# Designing a minibinder against F420H(2)-dependent biliverdin reductase

The target was F420H(2)-dependent biliverdin reductase.

Target sequence: MDAGEQHDADDEFVRFWQERRVCFLSTRRADGTPHLVPVGVTYDHATRNARVITSRDTAKARNVRRAAGAVVAVGQVDGRRWSTLEGVATVRDDAGAVRDAETRYAARYRQPRANPERVVIEIDVRRFLGTVRPSERRPGA

Starting binder: MYFDFEYDDPEDLLLFAEVILSDIRESGSSSPEAERRLKEYVLRTYRKYFGNDPEILREIEAIF

Backbone model:
């Protein structure tokens, strides 16, 4: 794949995660079963961080907080286009992280309601799946 | 009175409403019936799981 094709694939991938679309978040319940619910997601490819805003006492927030290194996934589909981001999540509740996540959410979706209980699930994205994904770069020797 | 449910945060329900309504309107064939059914679903779901905050009910109405 040449440089032009790599940029086109990366641009398409970034744009897909900017398009206004409901996503899903997968987390694990205490009994190990999956929890899969609709959410908004914002993704920053430069830092490979995805963000889900929620309230601190929601099931998704509790599921991530329950264990260090919680493995999660977020995904979206539009016809033949789909993309899943897999990674490790933490819950942040500091005002700076929450405000940053709300600003990013507003850019993709809408200004969220004021919510003093708001937290952010931050996901360090480690793996990409789907028909829409970033170009792979082979490590140098 | 919470279940493991479709939406465990009202922000997610509001997001769903706006995105699906936009899809209906952009499909090239507007359907007042589809919009009405979506609005009924969203209002019913909000009342069932989150309560009757009149400000949020007005916000739901304003989406439509």
């Amino acid at each position: 794949m040449d440089a032009g094709e790599q940029h086109d694939a990366d641009d398409e991938f970034v744009r897909f995660w900017q398009e206004r679309r409901v996503c899903f978040l997968s987390t694990r319940r205490a009994d190990g079963t999956p929890h899969l619910v609709p959410v908004g997601v914002t993704y920053d490819h430069a830092t490979r961080n995805a963000r889900v805003i929620t309230s601190r006492d929601t099931a998704k927030a509790r599921n991530v907080r329950r264990a260090a290194g919680a493995v999660v996934a977020v995904g979206q589909v539009d016809g033949r286009r789909w993309s899943t981001l897999e990674g490790v999540a933490t819950v942040r509740d500091d005002a700076g992280a929450v405000r940053d996540a709300e600003t990013r959410y507003a850019a993709r979706y809408r200004q969220p309601r004021a919510n003093p209980e708001r937290v952010v699930i931050e996901i360090d994205v480690r793996r990409f799946l789907g028909t829409v994904r970033p170009s792979e770069r082979r490590p140098g020797a | 009175m919470y279940f493991d449910f479709e939406y465990d945060d009202p922000e997610d329900l509001l997001l769903f409403a706006e995105v699906i309504l936009s899809d209906i309107r952009e499909s090239g064939s507007s359907s007042p019936e589809a919009e009405r059914r979506l609005k009924e679903y969203v209002l019913r779901t909000y009342r069932k799981y989150f309560g009757n905050d009149p400000e949020i009910l007005r916000e739901i109405e304003a989406i439509f």

Every structure and outcome here comes from prediction, and none from measurement.

## The acidic loop and the first helix

Step 1 made the binder replacements E6->Q and E11->P. Loop residue E6 had grazed target P38. E11, in helix 1, had packed against target Y105 and P112, formed salt bridges with R110 and R118, and hydrogen-bonded to the R113 backbone. Predicted binding was greatly reduced, so the starting design remained the running best. The variant could not be placed reliably. Proline removes the charge and may distort the helix, though its effect was not isolated.

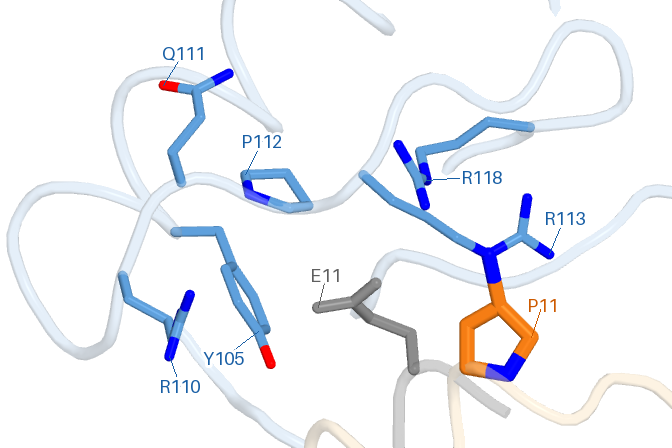
E11->P, with the old side chain in gray, the new one in orange, and target residues including Y105, R110, R113 and R118 in blue. Only one of the repeated predictions is pictured each time, with dashes for its possible hydrogen bonds; only those that persist from model to model count as bonds in the text.

Step 2 combined D12->I and E18->Q in helix 1. D12 had formed a salt bridge with target K60, and E18 with target R20 and R110. The pair underperformed the running best in silico, leaving no trustworthy bound model. Neutralizing acids that faced basic side chains was the likely cost.

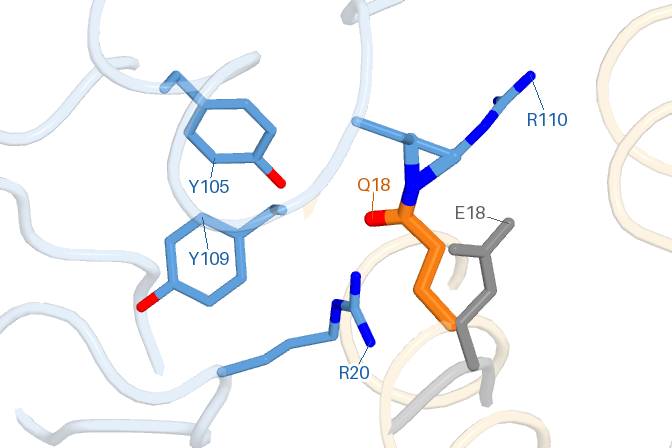
E18->Q beside target R20, Y105, Y109 and R110.

Step 3 paired D8->I with E11->V. Loop residue D8 had rested on target T58, hydrogen-bonded to the A59 backbone and formed a salt bridge with K60, while E11 had bridged to target R110 and R118. The change was predicted to destabilize the complex. Its geometry was uncertain, but neither hydrocarbon side chain could have supplied those polar interactions.

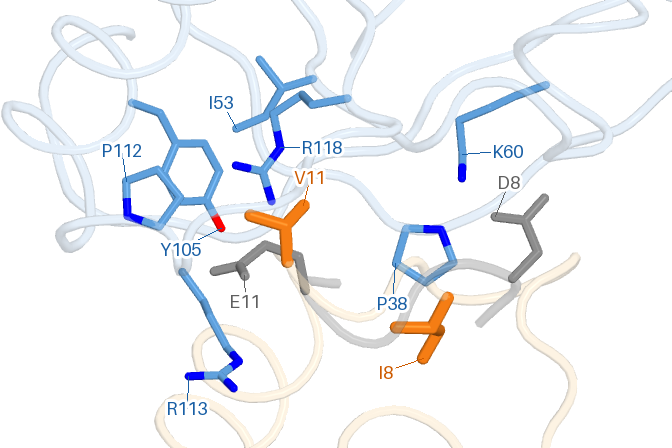
E11->V and D8->I, with target residues including K60, Y105, R113 and R118.

Step 4 added hydroxyls through F5->Y in the loop and F16->Y in helix 1, whose rings had only brushed target V37 and V22, respectively. Predicted binding was essentially unchanged, and neither replacement was kept. Y5 had no consistent partner, Y16 still brushed target V22, and binder L15 lost its packing there. Such marginal positions apparently had room for a hydroxyl.

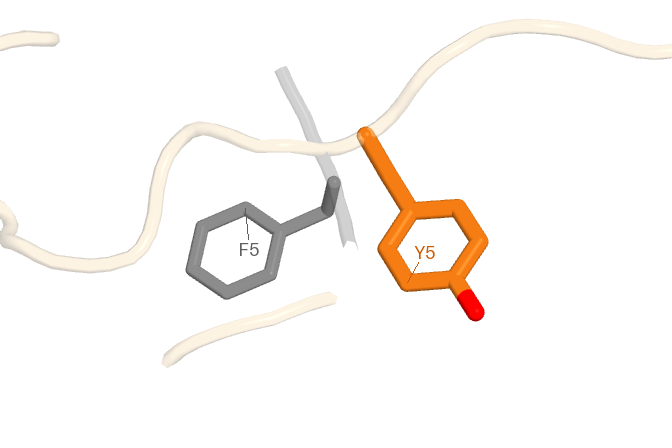
F5->Y, with no target residue near enough to be drawn.

Step 5 altered the loop with D4->G and D9->T. D4 had lightly touched target H35 and A59, whereas D9 had hydrogen-bonded to both the backbone and side chain of target S55. The variant was far inferior by the score and had no dependable placement. Threonine may have been a poor substitute for the carboxylate, and glycine may have loosened the loop.

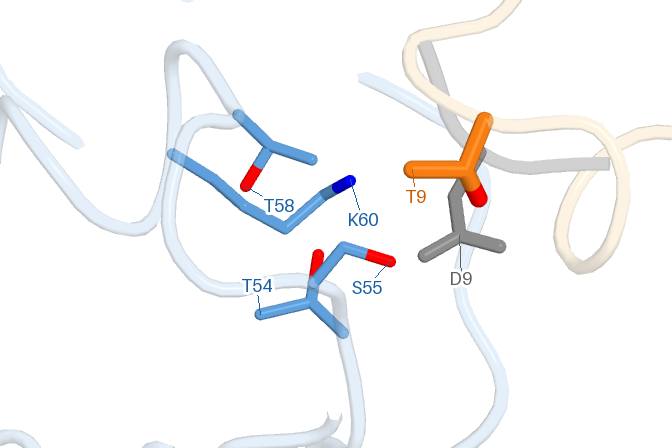
D9->T near target T54, S55, T58 and K60.

Step 6 introduced D12->E and L14->R into helix 1. D12 had paired with target K60, and L14 had lain against target R110 and R113. Predicted binding was reduced, and new contacts could not be assigned. An arginine among arginines could be repelled, and the longer acid might have fitted K60 less well.

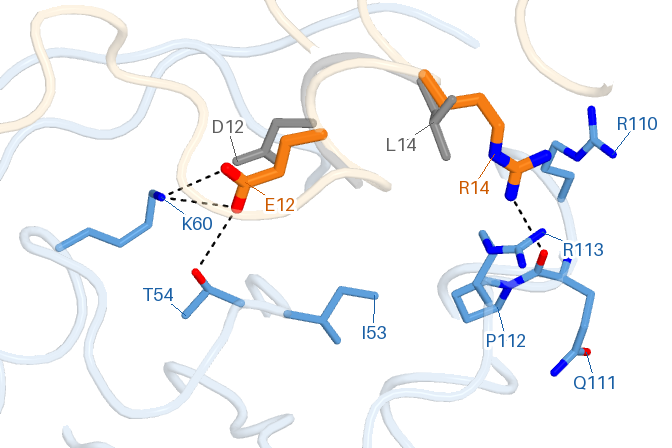
D12->E and L14->R, with target residues including K60, R110 and R113.

Step 7 tested D9->K alone, at the loop position that had hydrogen-bonded to target S55. This was predicted to destabilize the complex severely. No reliable bound arrangement emerged. Lysine cannot accept hydrogen bonds through its charged side chain, and its positive charge probably suited this basic surface poorly.

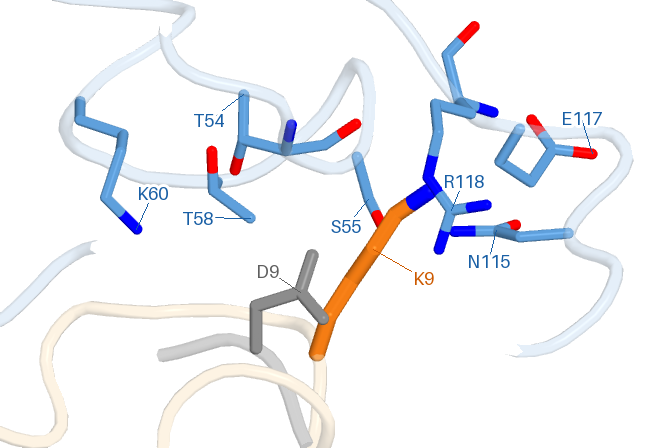
D9->K laid onto the earlier design's pose, near target residues including S55, K60 and R118.

Step 8 tried D8->I by itself, removing the loop acid that had met target T58, A59 and K60. It was inferior by the score, with no well-defined docking. This replacement was therefore costly even with binder E11 intact, probably because isoleucine could preserve neither the hydrogen bond nor the salt bridge.

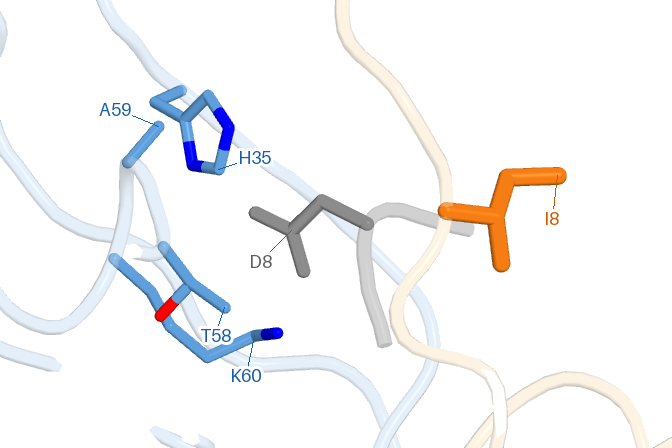
D8->I beside target H35, T58, A59 and K60.

Step 9 made D8->F and D12->G, replacing both acids that had paired with target K60. The variant underperformed by a wide margin in silico, and its position on the target was unresolved. Leaving K60 without these partners was a plausible cause, although glycine could also have weakened helix 1.

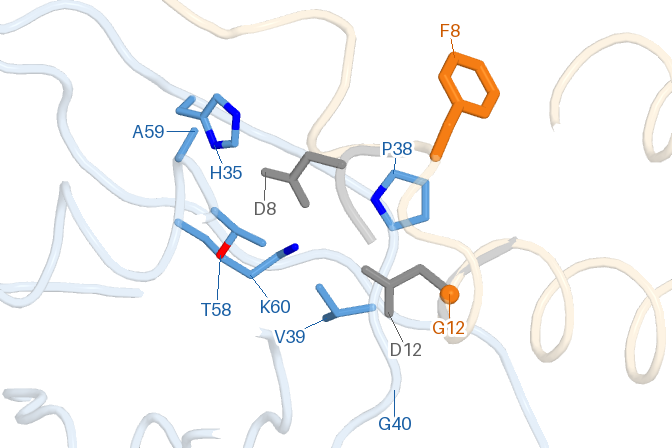
D8->F and D12->G laid onto the earlier design's pose, with target residues including T58, A59 and K60.

Step 10 joined D9->S in the loop to V19->Y in helix 1. D9 had hydrogen-bonded to target S55, and V19 had packed against target V22. Predicted binding was reduced, and the starting design was still the running best. Without a credible bound model, the cause stayed open: serine may have been too short or too neutral, or tyrosine too bulky.

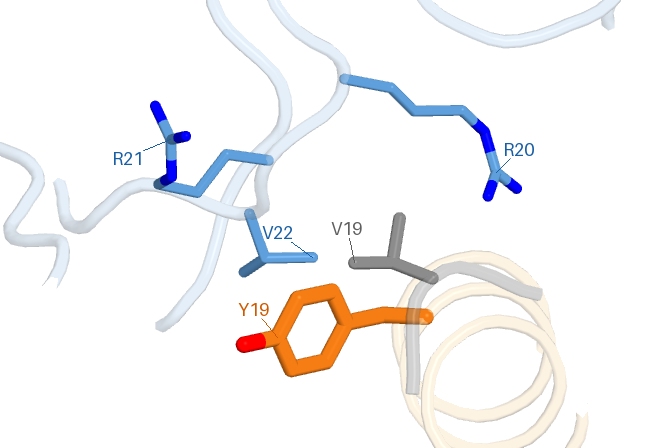
V19->Y next to target R20, R21 and V22.

## The hydrophobic patch and its charged border

Step 11 made Y7->F in the loop and L15->M in helix 1. Y7 had skimmed target P38, and L15 had packed against target V22 and Y109. The pair was predicted to stabilize the complex and became the running best. F7 now packed against P38, while M15 reached target V39 and Y105 as well as V22 and Y109. Binder E11 gained a hydrogen bond to target Y105 but lost its salt bridge to R118, and binder F16 and V19 gained packing against target V22 and R20, respectively. Flexible methionine may have filled the patch better, and phenylalanine may have suited the nonpolar proline.

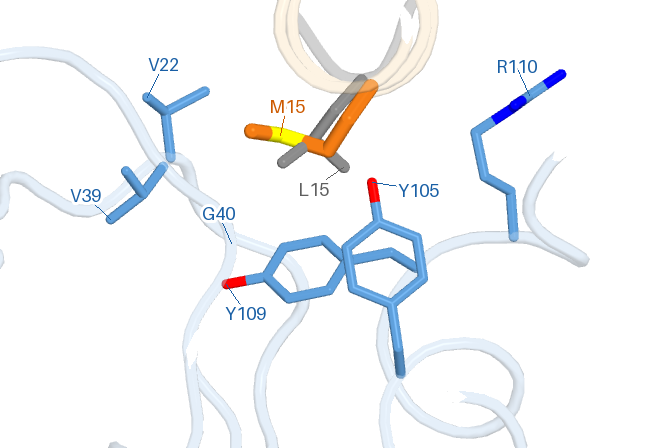
L15->M among target residues including V22, V39, Y105 and Y109.

Step 12 applied E11->K and V19->A to this new design. E11 had engaged target Y105, R110, P112 and R113, and V19 had nestled against target R20, R21, V22 and Y109. Predicted binding was sharply reduced, and the binder could not be positioned with confidence. Charge reversal near arginines and the loss of nonpolar bulk could both have contributed.

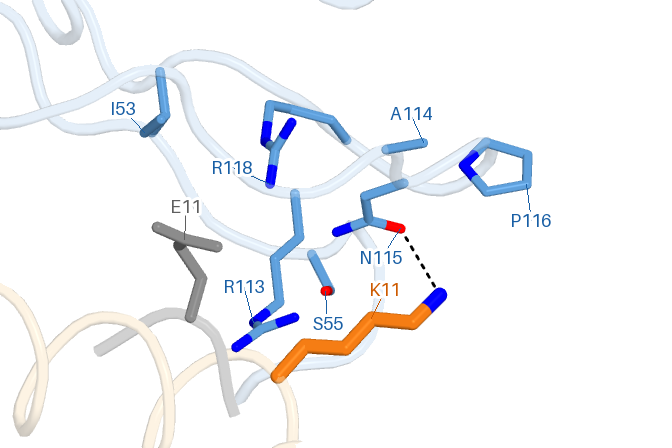
E11->K, with target residues including S55, R113, N115 and R118.

Step 13 shortened a helix 1 acid with E18->D. E18 had formed salt bridges with target R20 and R110 and packed along the latter. The variant was about level by the score and was not adopted. D18 bridged only to R20, and binder L14 lost its packing against target R110. Binder E11 exchanged its hydrogen bond to target Y105 for a salt bridge with R118, which may have offset the losses.

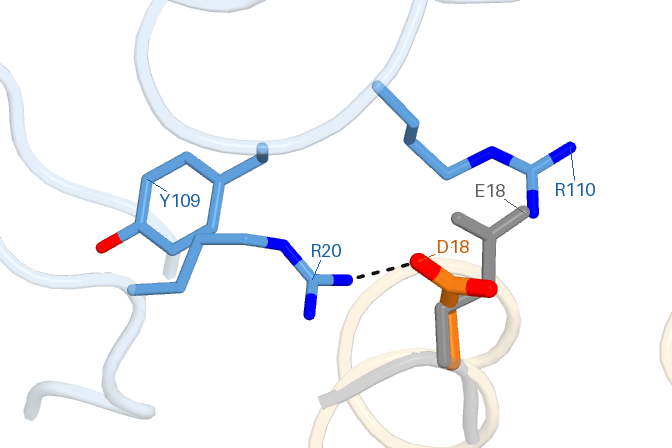
E18->D beside target R20, Y109 and R110.

Step 14 combined E6->L in the loop with the reversal M15->L. E6 had grazed target V37, and M15 had contacted target V22, V39, Y105 and Y109. This design underperformed the running best in silico. L6 only brushed target V37 and P38, and L15 packed against Y109 alone. Binder E11 lost its contacts with target Y105, and binder L14 its packing against R110. Together with step 11, this suggested that methionine fitted the patch better, although neither step isolated it.

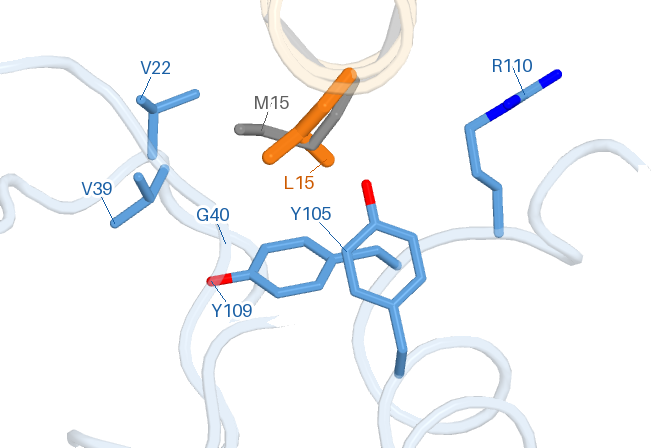
M15->L among target residues including V22, V39, Y105 and Y109.

## The flanking arginines and the third helix

Step 15 placed aromatics in helix 3 through E55->Y and I56->W. E55 had made glancing contact with target R113, and I56 had packed against it. Predicted binding was roughly unchanged, so the running best stood. The new rings met R113 much as the old residues had. Binder E11 and E18 gained salt bridges to R113, and E11 also gained one to target R118 while losing its contacts with Y105 and R110. These gains and losses seemed to cancel.

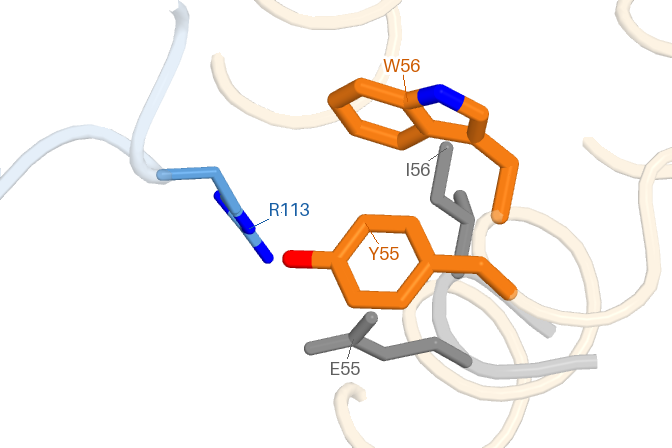
I56->W and E55->Y beside target R113.

Step 16 added acids with S22->E in helix 1 and P32->E in helix 2. S22 had scarcely reached target R20, and P32 had no persistent target contact. Predicted binding was improved, and both replacements were carried forward. E22 formed a salt bridge with R20, E32 remained without a steady partner, and binder D4 gained a salt bridge to target R29. The reach and charge of E22 offered the simplest explanation, but E32 could have helped through overall charge or the fold.

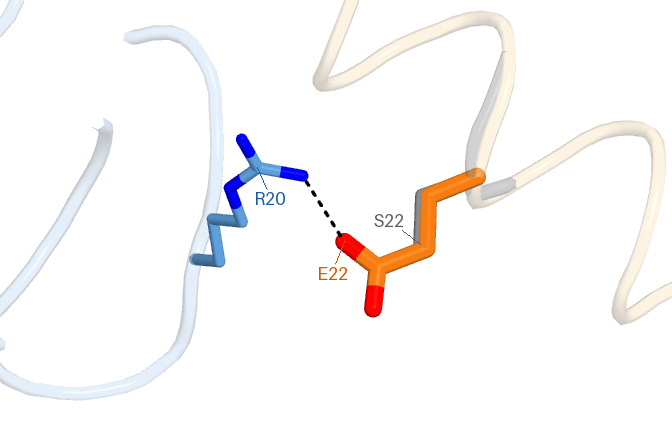
S22->E next to target R20.

Step 17 made E61->L in helix 3, where the glutamate had no regular contact with the target. The variant was superior by the score and became the running best. L61 found no steady partner either, so its own contacts did not explain the result. Elsewhere, binder P10 gained packing against target R113, and binder I20 against target V22, perhaps through a small shift of the helices.

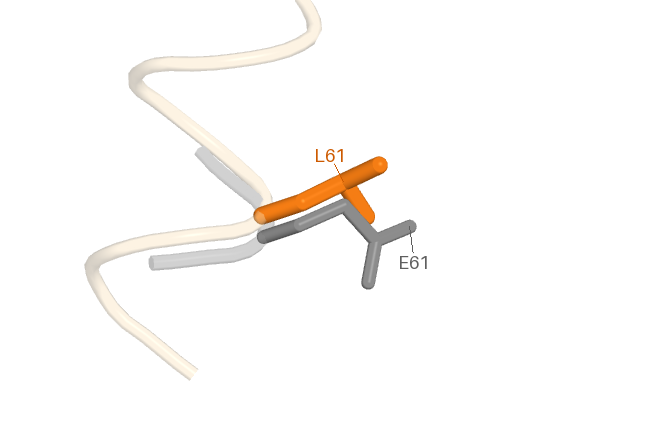
E61->L, with no target residue close enough to be shown.

Step 18 trimmed a helix 3 side chain with I56->V. In the running best, I56 had only lightly touched target R113. The replacement was predicted to destabilize the complex and was dropped. V56 kept that light touch, but binder I20 lost its packing against target V22. Since tryptophan had been tolerated here in step 15, bulk at this position may have helped support the binder's helices.

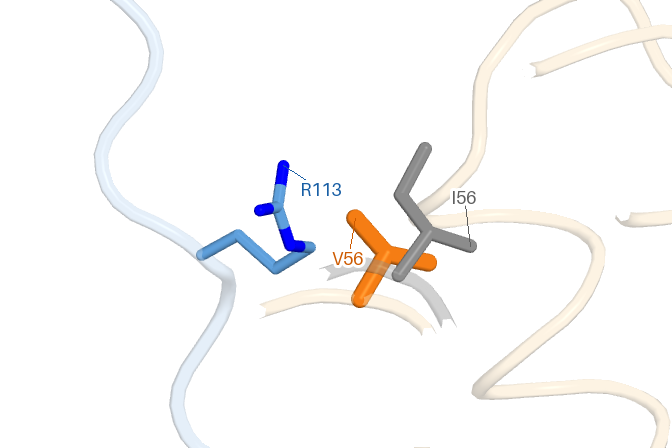
I56->V beside target R113.

## The whole interface

The best design overall came from step 17 and carried Y7->F, L15->M, S22->E, P32->E and E61->L. It far outperformed the starting design in silico, and its interface was modelled with confidence.

Final binder: MYFDFEFDDPEDLLMFAEVILEDIRESGSSSEEAERRLKEYVLRTYRKYFGNDPEILREILAIF

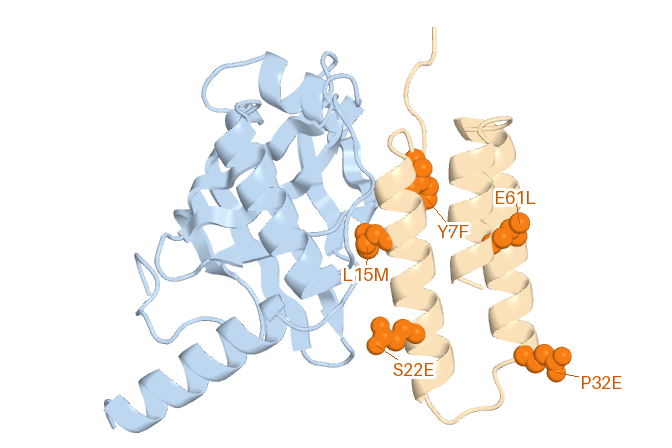
The final complex, with the target in pale blue, the binder in pale orange and the side chains that differ from the start as orange spheres.

The predictions favored an acidic loop and helix laid across a basic surface. On the binder, that meant D8 and D12 for target K60, D9 for target S55, E11 for target Y105, R110 and the R113 backbone, and acids at positions 18 and 22 for target R20. The evidence was clearest for D8 and D9, where single replacements reduced predicted binding, while position 18 accepted either acid. Binder E59 also paired with target R113 but was never varied.

Among these charges, the predictions favored nonpolar packing: binder M15 in the patch formed by target V22, V39, Y105 and Y109, binder F16, V19 and I20 around target V22, and binder L14 along target R110 and R113. Leucine at binder position 61 and a side chain larger than valine at 56 appeared to help indirectly.

The models argued against exchanging the central acids for neutral or hydrophobic residues, and against adding positive charge to this face. Every variant with a new lysine, arginine, glycine or proline in the loop or first helix was inferior by the score, although most also carried a second replacement.